Residue replacements in a minibinder against a CoA-binding domain-containing protein

The target was a CoA-binding domain-containing protein, represented by a sequence that may cover only one of its domains.

Target sequence: MNFKLFLDKKNVIAVVGASDNREKYGNIIYRDLRSSNYKVFPVNPKVEIVEGDKCYYTLSEIPIKVSVVNTVVPPFVTEQIVKECKELGIDKVWMQPGSESEKAIAFCKENGIDVIYENCIMTQRRLLEAEQETKTC

The site combined a largely nonpolar surface (Tyr25, Val72 to Val77, and Pro97 to Ser99) with a polar region around Ser19, Asn21, Lys24, Asn44 and Lys46. The binder, an 85-residue helical protein, faced it mainly with its first helix and the following loop.

Starting binder sequence: MKLTPEEKAVQKDIDVLEDYFNKNGSSQYDIPGVSDEEKKEIWAEFVKLFRKVRKKHKDKPLFQEFFAKMARRLSKEEIEELLSN

A model of the two together, with the target as the first chain:
Amino acid sequence: MNFKLFLDKKNVIAVVGASDNREKYGNIIYRDLRSSNYKVFPVNPKVEIVEGDKCYYTLSEIPIKVSVVNTVVPPFVTEQIVKECKELGIDKVWMQPGSESEKAIAFCKENGIDVIYENCIMTQRRLLEAEQETKTC
Amino acid sequence: MKLTPEEKAVQKDIDVLEDYFNKNGSSQYDIPGVSDEEKKEIWAEFVKLFRKVRKKHKDKPLFQEFFAKMARRLSKEEIEELLSN
């Protein structure tokens, strides 16, 4: 899995399943990425605002090109999201632990979408940043 | 096809748990169109189902493999909840 490719600060990330409930992973992940200087957009059809930012109903409503989708939703919803990614030309999908679907993973691989699964984006971001700090010493 | 009748029974119970989880996800994720209160109830039902299946099959290799995979999908707190009585 190529964590560096997905965690490049040039990526525009959509967090699908972003939440206005600060105890949910969708909120925690959104705040973590925003505070780490990523360009990040929250997507959740039942939520209008996440941490003071506009929350989008769908991926297609985001006004700039998204390059990475992070799914924080049930596996069945992830299956629908990856189809949207293909239609929109989004070529990187990061499925949070518990958001994975074998069908969705297969769909990504069959359609040239780079996919990460079984890994938490927050954990891997912290590990990568720690690795980079070590190298500068 | 390769499963014994006992193993097929274990897998059937696992399939119920997997289908429920695939539709609803963990307690830490939103379900589109579902309120926070309803999600709490949905998760409580999964925990009840999981504990029931675990009591029947905890020593079966198929269940142990399933649980190892499931544990990687859950928080520490959720795992402790599934293992408690």

All structures and effects described here were predicted, and none was measured. Each mutant was made from, and compared with, the best design so far, termed the incumbent.

Mutant 1. N24L and Q28Y were introduced together. Binder Asn24 had grazed target Pro74, while binder Gln28 had rested against target Tyr25 and shared a backbone hydrogen bond with it. With these replacements, the predicted association deteriorated sharply. No reliable binding arrangement was found, and the effects of the two changes could not be separated.

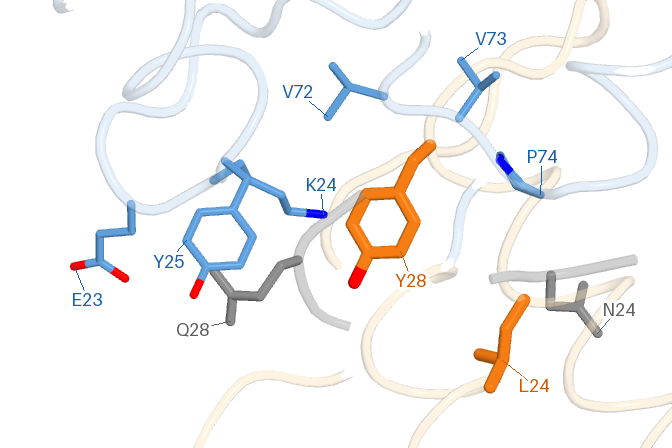
N24L and Q28Y, overlaid on the incumbent's pose near target Tyr25 and Pro74, with old side chains in gray, new ones in orange and target residues in blue. Dashes in these pictures mark polar contacts in a single prediction; only those that persist from model to model count as bonds in the text.

Mutant 2. K23P replaced a first-helix lysine that lightly contacted target Pro74 and Phe76. There was reason to expect much weaker binding. The binder could not be placed with confidence. Proline lacks a backbone amide hydrogen and may have distorted the helix beside binder Asn22, which hydrogen-bonded to the backbone of target Phe76.

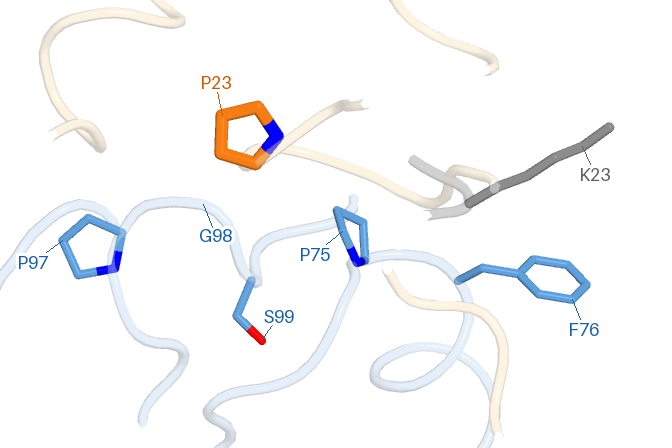
K23P, overlaid on the incumbent's pose near target Pro75 and Phe76.

Mutant 3. Y29F removed the hydroxyl from a loop tyrosine that lay against target Tyr25, Val72, Val73 and Pro97 to Ser99 and hydrogen-bonded to the Pro97 backbone. The prediction was that binding was up, and this mutant became the incumbent. Phe29 kept the contacts with Val72, Val73, Gly98 and Ser99 but lost those with Tyr25 and Pro97. In this largely nonpolar setting, the hydrogen bond may not have repaid the cost of stripping water from the hydroxyl.

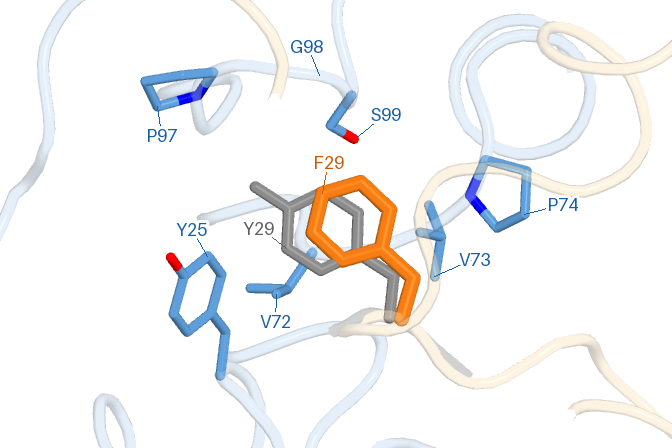
Y29F among target Tyr25, Val72, Val73 and Pro97 to Ser99.

Mutant 4. K23E reversed the charge of binder Lys23, which in the incumbent leaned on target Phe76. The modelled association deteriorated, and the replacement was dropped. Glu23 still reached Phe76, but binder Phe21 lost its contact with target Pro75. Lysine's long, positively charged side chain may have seated the helix better beside the aromatic ring.

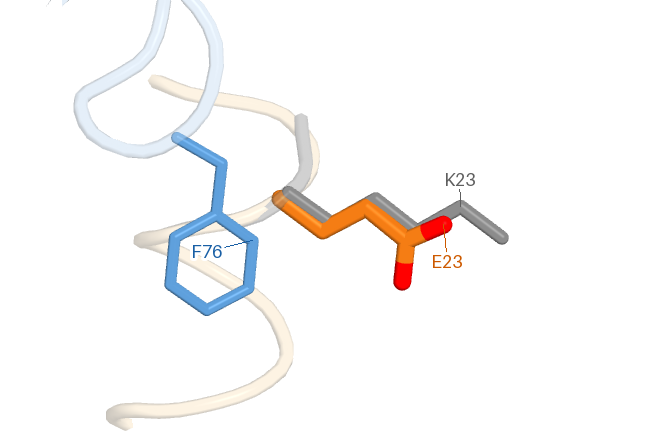
K23E beside target Phe76.

Mutant 5. P32A replaced a loop proline that sat against target Val77. Binding was expected to be much weaker. No dependable pose emerged. Proline supplies a nonpolar ring and restricts the backbone, so alanine probably both reduced the packing and loosened the loop.

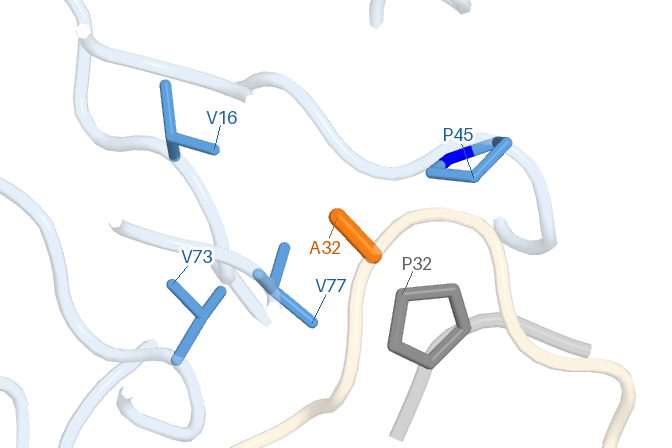
P32A near target Pro45, Val73 and Val77.

Mutant 6. G33D and V34E placed acidic residues in the loop. Binder Gly33 had brushed target Lys46, and the backbone of binder Val34 had hydrogen-bonded to that lysine. Predicted binding was far down. The binder shifted, Asp33 made only marginal contact with Lys46, and Glu34 made no steady contact. Binder Asp36 lost its hydrogen bond to target Asn21, although binder Arg73 gained one to the backbone of target Glu100. Loop shape apparently mattered more here than charge complementarity, but neither replacement was tested alone.

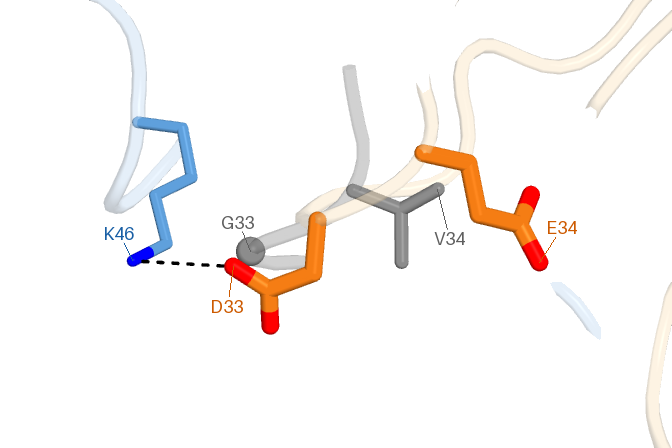
G33D and V34E beside target Lys46.

Mutant 7. G25M added a long side chain to a loop glycine that lay at the edge of contact with target Pro74 and Pro75. The computed association deteriorated severely. The complex could not be modelled reliably. Methionine may have lacked room, or the turn after the first helix may have required backbone angles that favor glycine.

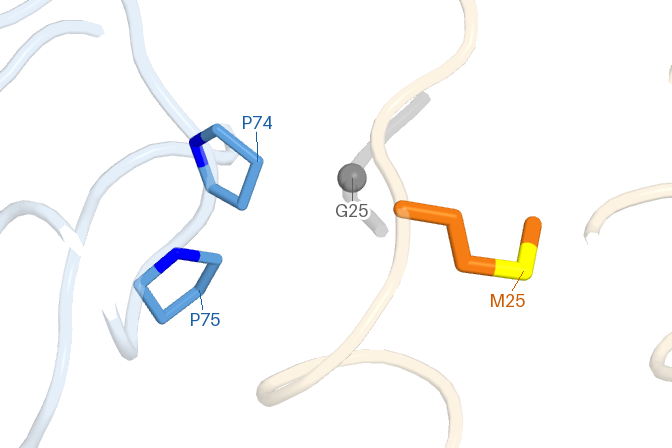
G25M near target Pro74 and Pro75.

Mutant 8. K39E and E81L were combined. Binder Lys39, in the second helix, had just reached target Lys24, and binder Glu81, in the fourth, had made no steady contact. There was reason to expect stronger binding, and both replacements entered the incumbent. Glu39 formed salt bridges with target Lys24 and Lys46, Leu81 stayed off the interface, and binder Asp36 lost its hydrogen bond to target Asn21. Exchanging like-charge repulsion for attraction was a plausible explanation, although an indirect contribution from Leu81 could not be excluded.

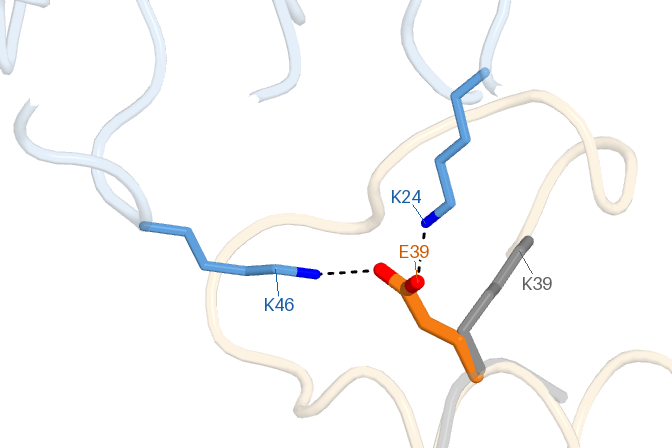
K39E with target Lys24 and Lys46.

Mutant 9. G25D put a shorter, charged side chain on binder Gly25, again next to target Pro74 and Pro75. Binding was forecast to fall steeply. As with methionine, no trustworthy pose was obtained. The similar result with such different side chains suggested a need for glycine's small size or backbone freedom.

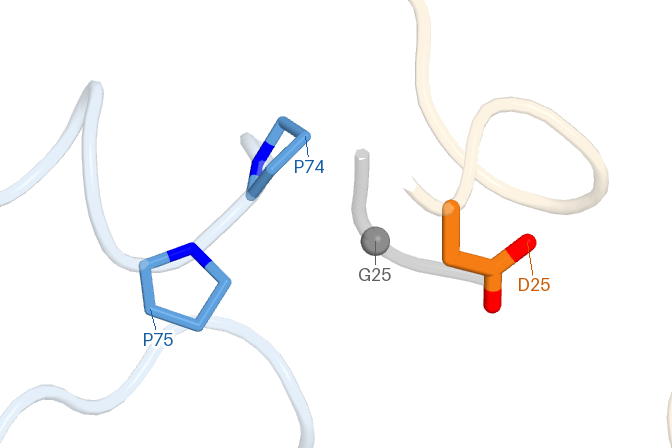
G25D near target Pro74 and Pro75.

Mutant 10. P32A was paired with G33S. In the incumbent, binder Pro32 nestled against target Pro45 and Val77, and binder Gly33 skimmed target Lys46. The predicted association deteriorated greatly. The binder's placement was again uncertain. P32A alone had done the same in an earlier incumbent, so serine offered no rescue and its own effect remained unknown.

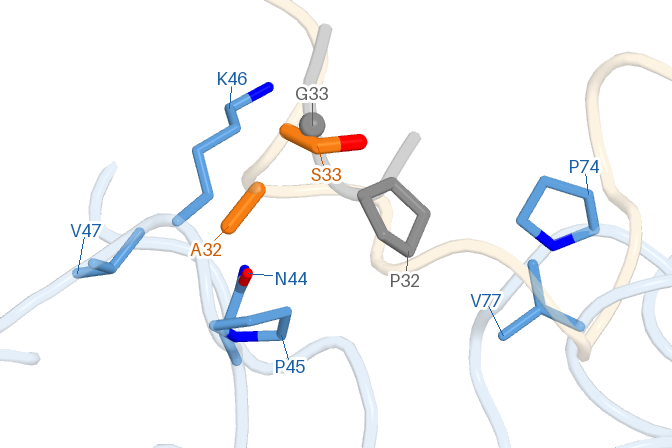
P32A and G33S, overlaid on the incumbent's pose near target Pro45, Lys46 and Val77.

Mutant 11. F21Y added a hydroxyl to a first-helix phenylalanine that rested on target Pro75 and Gly98. Binding was expected to be stronger, and the mutant became the incumbent. Tyr21 preserved both contacts and added a hydrogen bond to the Gly98 backbone. Unlike the hydroxyl at binder position 29, this one apparently found a partner at little cost to the ring's fit.

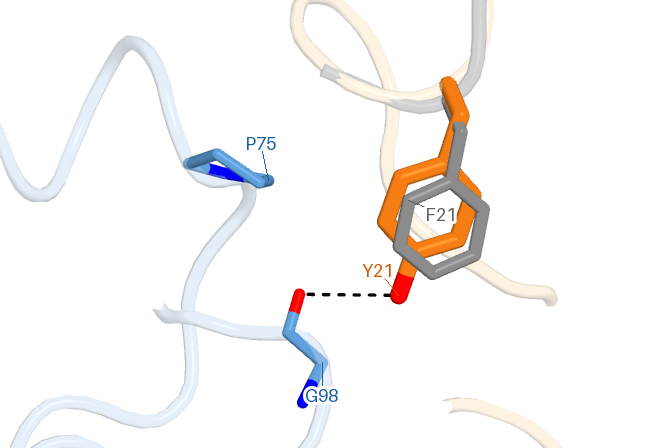
F21Y against target Pro75 and Gly98.

Mutant 12. R73S shortened a third-helix arginine that lay against target Gly98. Predicted binding was down, and arginine was retained. Ser73 contacted target Pro97 instead. Binder Phe29 gained a backbone hydrogen bond to target Lys24, while binder Asp30 gained a salt bridge and binder Ile31 a backbone hydrogen bond, both with target Lys46. These gains seemingly did not compensate for the loss of a long side chain covering Gly98.

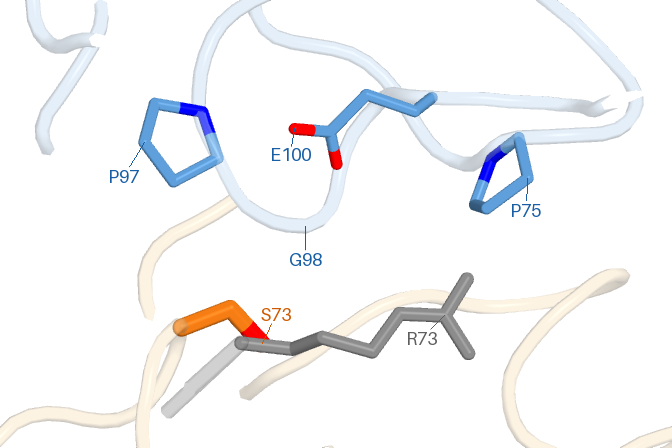
R73S near target Pro97, Gly98 and Glu100.

Mutant 13. N24D and I31M altered two binder residues with only glancing contacts, Asn24 with target Pro74 and Ile31 with target Lys46 and Pro74. The modelled association deteriorated drastically. No confident arrangement remained. Such light contacts did not explain the result; either residue might have supported the loop's conformation.

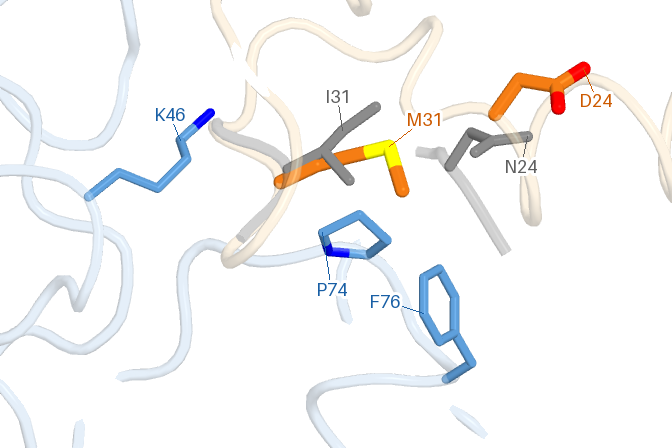
N24D and I31M near target Lys46, Pro74 and Phe76.

Mutant 14. Q28Y was made alone, at the binder glutamine that packed against target Tyr25 and paired with its backbone. There was reason to expect neither stronger nor weaker binding, and the incumbent stood. Tyr28 kept both interactions, and binder Phe29 regained contact with Tyr25. A backbone hydrogen bond can survive a change of side chain, which probably explained the tolerance. This pointed to N24L as the likelier cause of the loss in mutant 1, although the background had since changed.

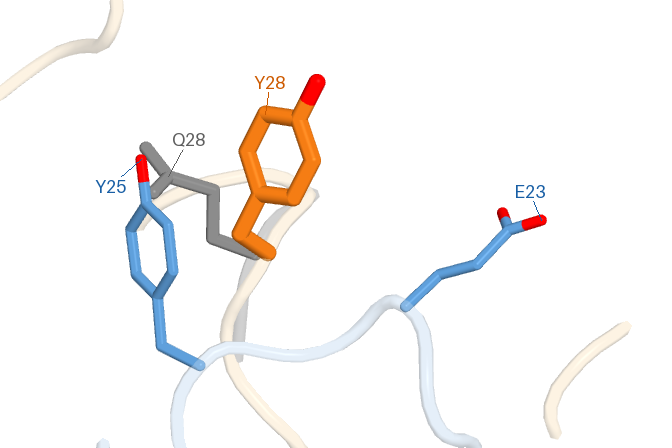
Q28Y beside target Glu23 and Tyr25.

Mutant 15. K23I substituted a branched, nonpolar residue for the binder lysine lying against target Phe76. The computed result was a drop in binding, and lysine stayed. Ile23 only grazed target Pro74 and Phe76. Binder Asn22 lost its packing against Phe76, and binder Asp30 and Asp36 lost contacts with target Lys46. Binder Tyr21 and Gln28 gained hydrogen bonds to target Glu100 and Glu23, respectively, and binder Phe29 met target Tyr25. Together with the proline and glutamate results, this suggested that lysine's reach or charge helped position the helix.

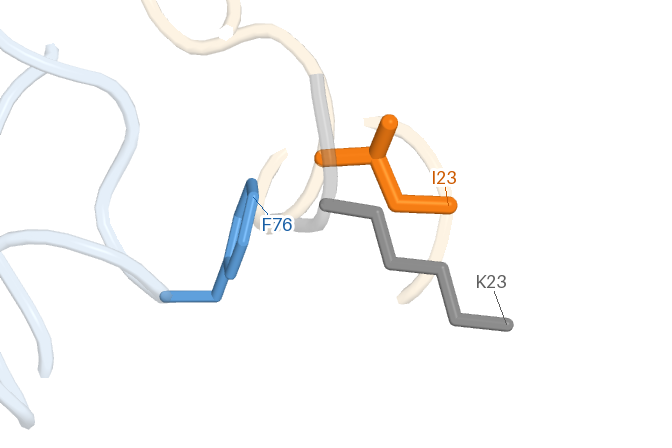
K23I beside target Phe76.

Mutant 16. D36S removed a second-helix carboxylate that formed a salt bridge with target Lys46. The predicted association seemed to hold, and the incumbent was unchanged. Ser36 made no steady contact, but binder Phe29 and Ile31 gained backbone hydrogen bonds to target Lys24 and Lys46, respectively. These bonds, and the presence of binder Glu39, may have made the bridge dispensable.

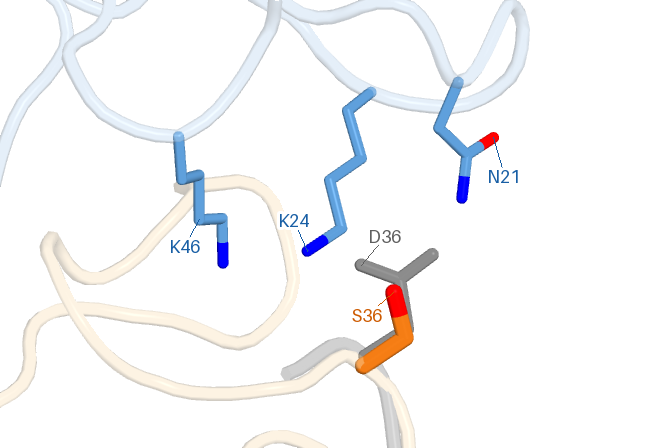
D36S near target Asn21, Lys24 and Lys46.

The best design overall was mutant 11, carrying F21Y, Y29F, K39E and E81L. Its interface was modelled with confidence, and it was predicted to bind far better than the starting design.

Final binder sequence: MKLTPEEKAVQKDIDVLEDYYNKNGSSQFDIPGVSDEEEKEIWAEFVKLFRKVRKKHKDKPLFQEFFAKMARRLSKEEIELLLSN

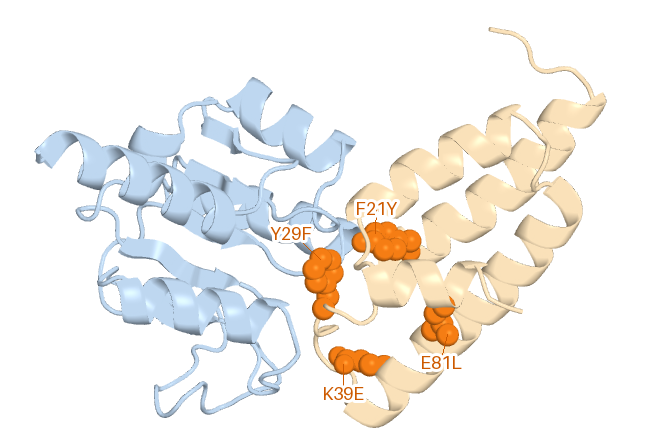
The whole final complex, with the target in pale blue, the binder in pale orange and the side chains that differ from the start as orange spheres.

On the target's nonpolar surface, the predictions favored two aromatic binder residues: phenylalanine at position 29, against Val72 to Pro74, Gly98 and Ser99, and tyrosine at position 21, lying on Pro75 and hydrogen-bonded to the Gly98 backbone. They also favored the long side chains of binder Lys23 and Arg73, against target Phe76 and Gly98. In the polar region they favored an acidic binder face, with Asp30 engaging target Ser19, Lys24 and Asn44, and probably Glu39 bridging target Lys24 and Lys46. Binder Asn22, Gln28 and Val34 supplied backbone hydrogen bonds, and positions 28 and 36 tolerated tyrosine and serine, respectively. The predictions argued against replacing binder Gly25 or Pro32, against proline, glutamate or isoleucine at position 23, and against serine at position 73. Changes at positions 24, 31, 33 and 34 were tested only in pairs but always accompanied large predicted losses, so preserving the loop's shape appeared safer than adding bulk or charge to it.